User: The target is an iron-sulfur cluster assembly protein from Pseudomonadaceae, possibly a single domain of it, and the design is a 74-residue minibinder.

Target sequence: MAVPNELARQAETALAEWIDPLLGRDLLSIGAITKLEAFTFRLFVDVELGFPAASHAPLLTRELERHLLTRTQAKAVKVSVSWTVNAVNAGDWLANCGNDSQG

Starting binder: SREEKYRRLAKLLLDGAKQGGPAALIVVAEIVKRNANSPKEMKEFEEYIEGMPEKERKIAKARLKLAKEVIAAQ

Computed backbone of the complex, before any changes:
Amino acid sequence: MAVPNELARQAETALAEWIDPLLGRDLLSIGAITKLEAFTFRLFVDVELGFPAASHAPLLTRELERHLLTRTQAKAVKVSVSWTVNAVNAGDWLANCGNDSQG
Amino acid sequence: SREEKYRRLAKLLLDGAKQGGPAALIVVAEIVKRNANSPKEMKEFEEYIEGMPEKERKIAKARLKLAKEVIAAQ
């Protein structure tokens, strides 16, 4: 059975493997993962996106929770997705996505 | 699948219309560019949009026109 630190490592590996079908990138490489915590066999993941995601967020939540449950020893996963879109951060978000888009 | 990509991309156009503002248009336009970056892909995406229900189709077409203008200004 995984200890909490090992579960977090498993989760990080699993997050790197999963490619968002809209973005063509994993969420770690674009800097979208703002919290990754493991406690016992539970995972808590916060995702912040840089684009309007009212439709994408529930799909991402479902797909990512499924992926983490499949690829880690977690018994429960909670993924929380939010988005922030503003002129200050739009350039940074686009640069992160563009520089590694075919990674 | 390609159809699933276009479905999500069309939903992005709708979300961008709801959020509004220039920052939303800029980031949406870039995502559109990356997902439909050839004339063939853009035509396929436009054909997908033509199959949408009328309310969503009108919004998606209007937002795509704006996104194309942003892309062209680069």

What is the site like?

Advisor: Target L22, L23, F51 and P52 form a hydrophobic surface on loops, with A54 and S55 alongside and helical residues such as L59, E63 and L94 nearby. Binder helix 1 presents R8, L12, D15 and Q19 to the site, while helix 2 presents V27, V28, I31, R34 and N35. All structures and outcomes here are computed, and none is measured.

User: Each step is compared with the best design so far, the reference. What does K11H/V28F do, in helices 1 and 2?

Advisor: It scores far below the starting design. Binder K11 rests against target S55, and V28 against target P52, but the variant has no reliable placement. A phenyl ring may crowd P52, though the histidine could also be responsible.

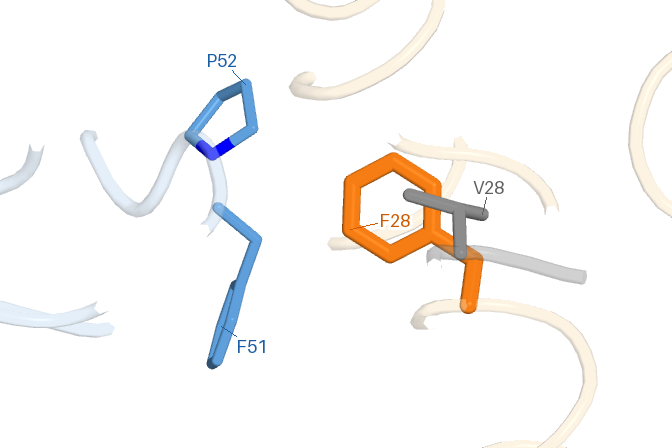
V28F near target F51 and P52, with the old side chain gray, the new one orange and target residues blue. These views use one predicted model apiece and draw its polar contacts as dashes; a bond that most other predictions lack is treated as absent in the text.

User: And K43R/E69A, in helices 3 and 4?

Advisor: Predicted binding is stronger, and this becomes the reference. Neither position holds a steady target contact before or after, and binder Q19 loses its packing on target V85. The contacts don't explain the gain.

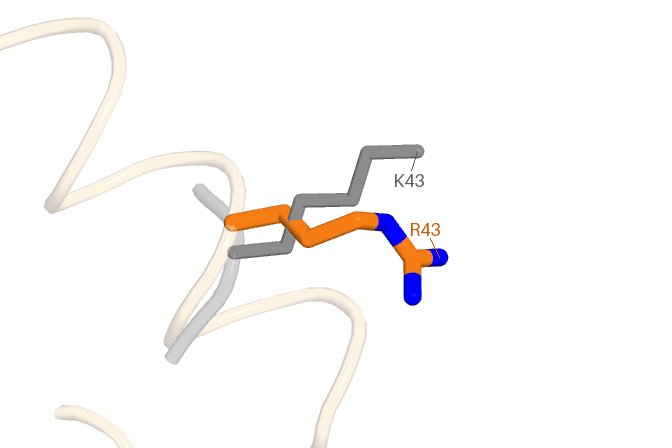
K43R, with no target residue close enough to draw.

User: What about D15L/A24V, in helices 1 and 2?

Advisor: The pair is predicted to destabilize the complex greatly, leaving no dependable pose. Binder D15 lies against target P52, A54 and S55, hydrogen bonding to the A54 and S55 backbone and to the S55 side chain. Leucine cannot make those bonds. Valine also adds bulk where binder A24 just grazes target P52 and V85.

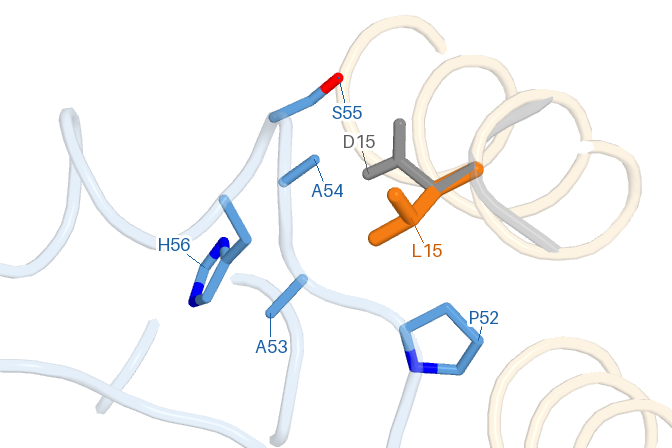
D15L laid onto the earlier pose, beside target P52, A54 and S55.

User: How does D15S/A24I fare?

Advisor: It also scores far below the reference, with an uncertain pose. Serine is polar, but shorter and uncharged, so it may not reproduce the aspartate's bonds. Isoleucine at binder position 24 could equally be at fault.

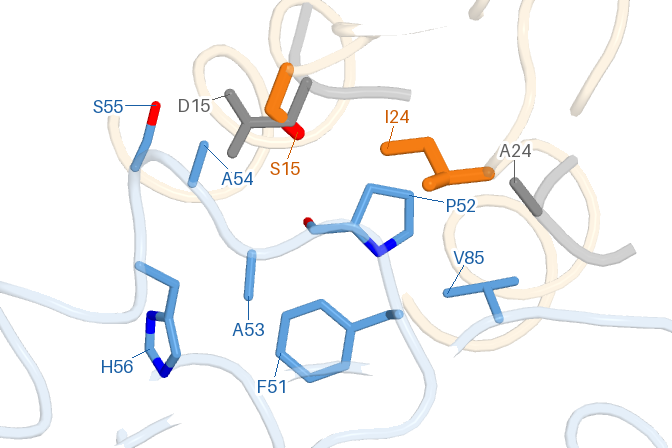
D15S/A24I laid onto the earlier pose, near target P52, A54, S55 and V85.

User: What happens with R8Q/I31Y/N35Q, across helices 1 and 2?

Advisor: This is expected to be a much weaker binder, and no trustworthy pose emerges. Binder R8 packs against target P21 and L59 and forms a salt bridge with E63, which glutamine cannot do. Binder I31 nestles among target L22, L23, F51 and W93, while binder N35 bonds to the target L22 backbone. Lost charge, added bulk or altered reach could each matter.

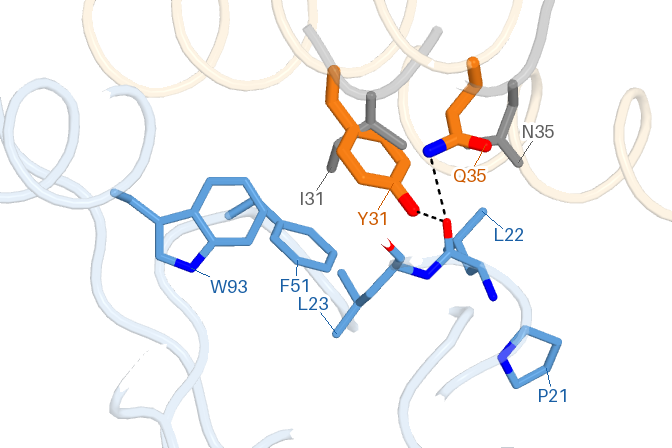
I31Y/N35Q near target P21, L22, L23, F51 and W93.

User: And A23S/E30A/I31M, all in helix 2?

Advisor: Predicted binding is about the same, so the reference stays. Binder S23 keeps the contact with target N86 and adds a hydrogen bond to the A87 backbone. Binder A30 still touches target L94. The flexible, nonpolar M31 retains target L22, L23 and W93 but loses F51. Small gains and losses may cancel.

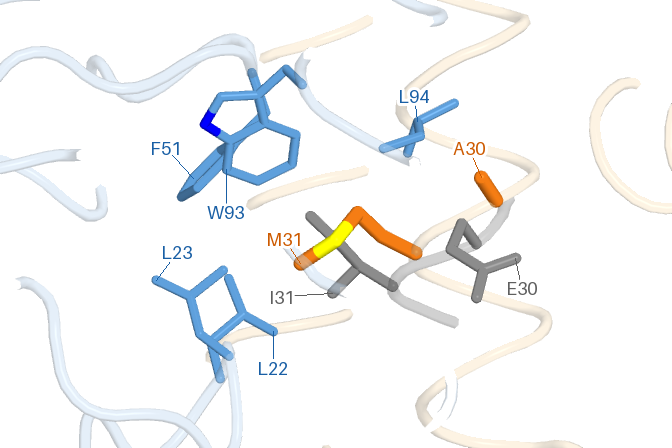
I31M/E30A near target L22, L23, F51, W93 and L94.

User: What does L12F/R34L do, in helices 1 and 2?

Advisor: It scores far below the reference. Binder F12 adds target L22 to the leucine's contact with F51. Binder L34 gives up the arginine's packing and backbone hydrogen bond at target C97, and only brushes target L23. Binder R8 also loses target L59, and V28 loses target P52, so the larger ring may be shifting the helices.

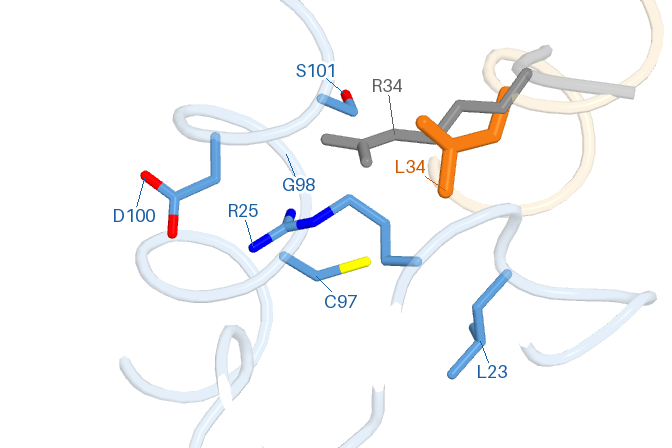
R34L near target L23, R25, C97 and G98.

User: And L9F/A24R/R34F, in the same helices?

Advisor: Predicted binding is much weaker, with no settled pose. Binder L9 and A24 only skim the target, at L22 and at P52 and V85 respectively, and both become larger. Phenylalanine at 34 cannot supply the side-chain bond to target C97. The effects can't be separated.

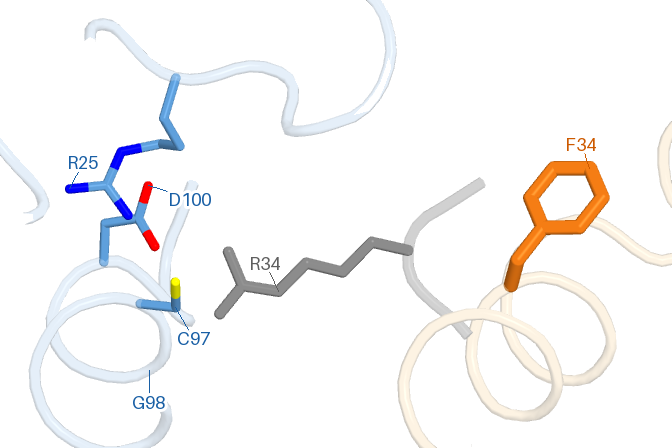
R34F laid onto the earlier pose, near target R25, C97, G98 and D100.

User: What about A23H/I31K, in helix 2?

Advisor: These replacements are predicted to destabilize the complex severely, and its arrangement becomes uncertain. Lysine would bring a charge among target L22, L23, F51 and W93, which is usually costly. Histidine also enlarges the binder residue that sits against target N86.

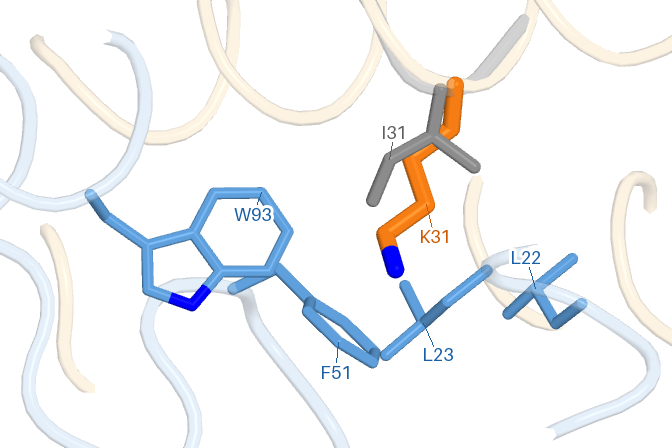
I31K laid onto the earlier pose, among target L22, L23, F51 and W93.

User: How does K11G/E30N do, in helices 1 and 2?

Advisor: It scores above the reference and replaces it. Glycine keeps only a light touch on target S55. Binder position 30 trades packing on target L94 for a hydrogen bond to the G91 backbone and contact with D92. Removing a negative charge near that aspartate may help, although neither replacement is isolated. Binder Q19 regains target V85, and R34 moves from target C97 to L94.

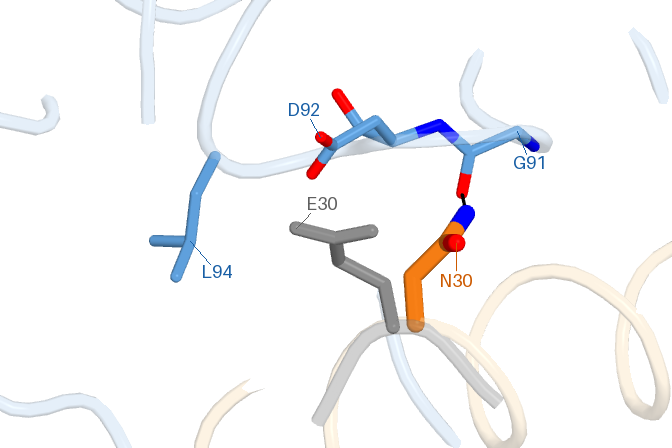
E30N near target G91, D92 and L94.

User: What about E3R/P22K/R34L, in those helices again?

Advisor: This is expected to be a stronger binder, and it becomes the reference. Binder positions 3 and 22 make no steady target contact either way. Position 34 exchanges a salt bridge with target D92 and packing on L94 for packing on target L23, which binder I31 now contacts too. Extending the hydrophobic patch may help, but the credit is shared. The result also suggests that the earlier loss with L12F/R34L comes from F12 or from the different background.

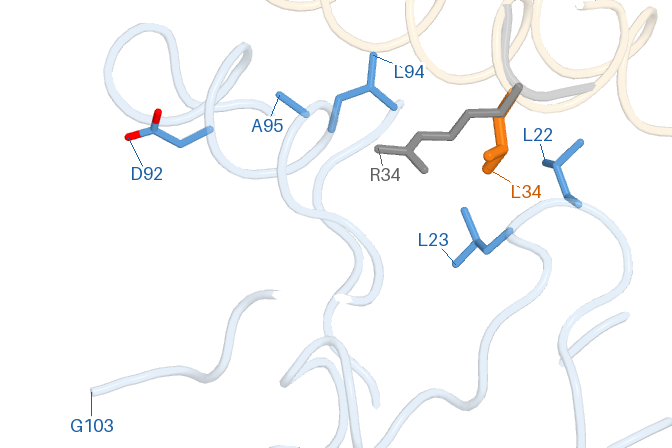
R34L near target L22, L23, D92 and L94.

User: And A24L/I31L, in helix 2?

Advisor: Predicted binding is far weaker, without a credible pose. Leucine is as hydrophobic as binder I31 but branches differently, which could spoil the fit against target L22, L23, F51 and L94. Alternatively, leucine at 24 may not suit the space by target P52 and V85.

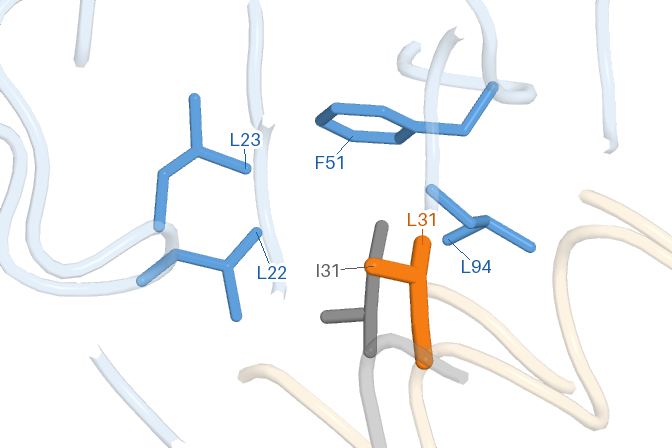
I31L among target L22, L23, F51 and L94.

User: What does Y6F/A36I/A69E do, in helix 1, a loop and helix 4?

Advisor: It scores about level with the reference, which is kept. None of these positions has a steady target contact before or after, and binder A23 loses its packing on target A87. Glutamate returns at 69 with no clear net cost, so the earlier gain can't safely be assigned to E69A.

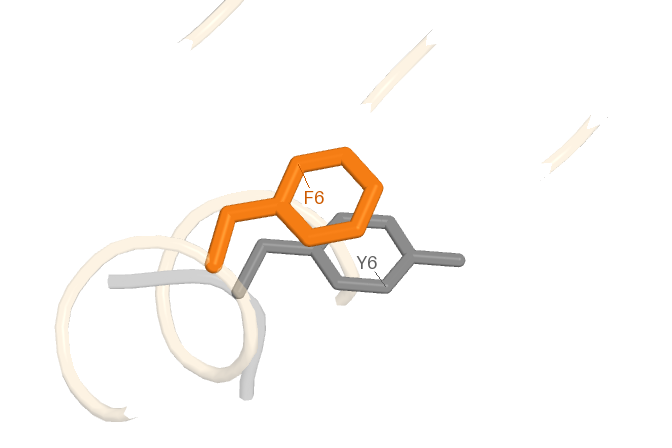
Y6F, with no target residue near enough to draw.

User: How about D15S/L34Y, in helices 1 and 2?

Advisor: A large destabilization of the complex is predicted, and the pose is unresolved. Serine again replaces the carboxylate that bonds to target A54 and S55, this time with binder A24 intact. That strengthens the case for aspartate, though tyrosine could disturb the packing on target L23.

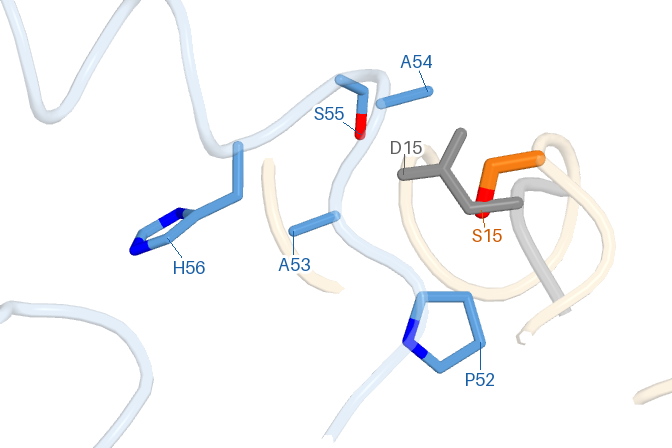
D15S laid onto the earlier pose, beside target P52, A54 and S55.

User: And L12F/A24S/L34P, in the same helices?

Advisor: It scores far below the reference and finds no convincing placement. Binder L12, against target F51, is enlarged again, and serine brings a hydroxyl near target P52 and V85. Proline removes the leucine that meets target L23 and may also distort helix 2.

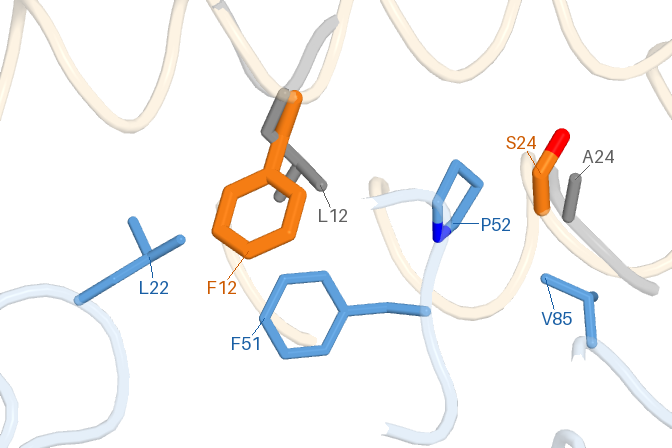
L12F/A24S laid onto the earlier pose, near target L22, F51, P52 and V85.

User: What happens with D15N/N30K?

Advisor: A much weaker binder is expected, again with no reliable pose. Asparagine nearly matches aspartate in shape but swaps an accepting oxygen for a donor group, which may suit the target A54 and S55 backbone poorly. Binder N30 by now only grazes target G91, yet lysine there could contribute.

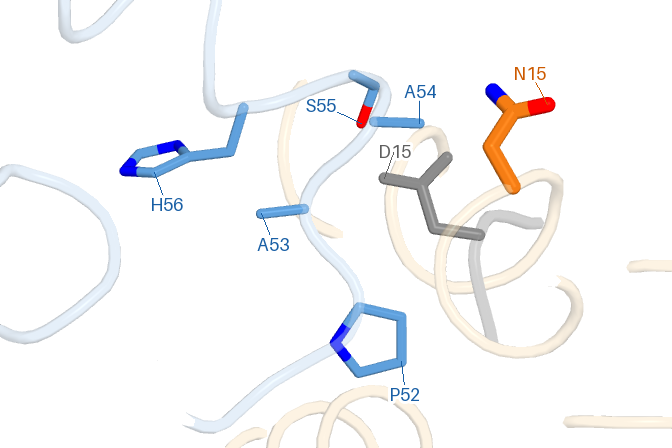
D15N laid onto the earlier pose, beside target P52, A54 and S55.

User: And A24Y/N30M, in helix 2?

Advisor: Predicted binding is far weaker. Binder Y24 packs against target F51, P52 and V85 and bonds to the T84 and V85 backbone, while M30 reaches target L94. However, binder Q19 loses target V85, V28 loses target P52, and L34 loses target L23. The new contacts may come at the expense of the wider fit.

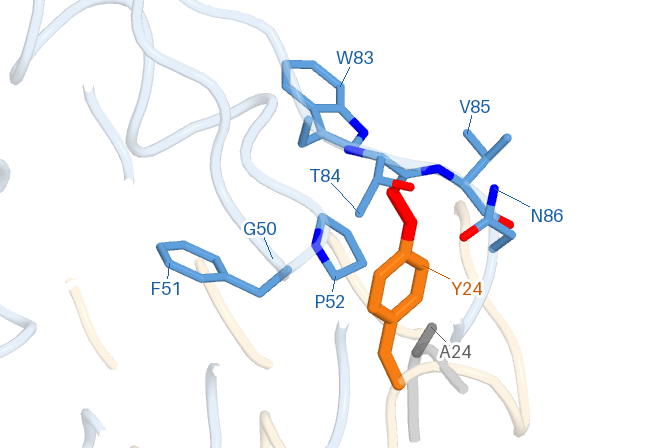
A24Y near target F51, P52, T84 and V85.

User: Which design is best overall?

Advisor: The one carrying E3R/K11G/P22K/E30N/R34L/K43R/E69A. It scores far above the start and has a confidently predicted interface.

Final binder: SRREKYRRLAGLLLDGAKQGGKAALIVVANIVKLNANSPKEMREFEEYIEGMPEKERKIAKARLKLAKAVIAAQ

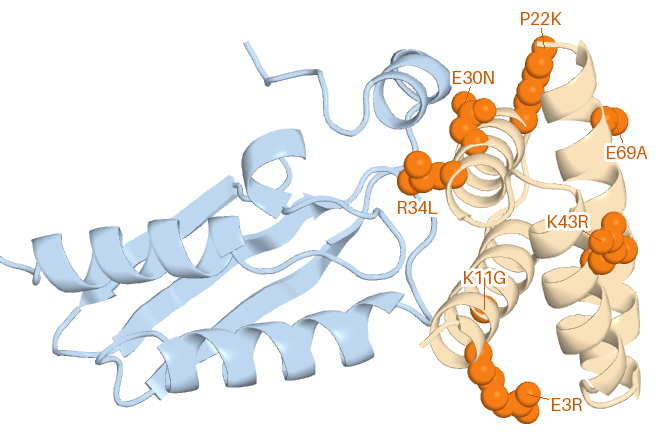
The final complex, with the target pale blue, the binder pale orange and side chains that differ from the start as orange spheres.

User: So what does this target want from a binder?

Advisor: The predictions favor aspartate at binder position 15, bonding to target A54 and S55, and a nonpolar face over target L22, L23, F51, P52 and L94, made from binder L9, L12, V27, V28, I31 and L34. Methionine appears tolerated at 31. Around that face, the best model has binder R8 paired with target E63, Q19 against target P52 and V85, N35 bonded to the target L22 backbone, and the G11 backbone bonded to target S55. Asparagine at 30 accompanies a gain, though its contact fades.

They also favor keeping alanine at binder position 24, since every variant that changes it, or D15, scores far lower. They disfavor aromatic rings at 12, 28, 31 and 34, lysine or leucine at 31, and proline at 34. Every step combines replacements, so these preferences are inferences about individual positions.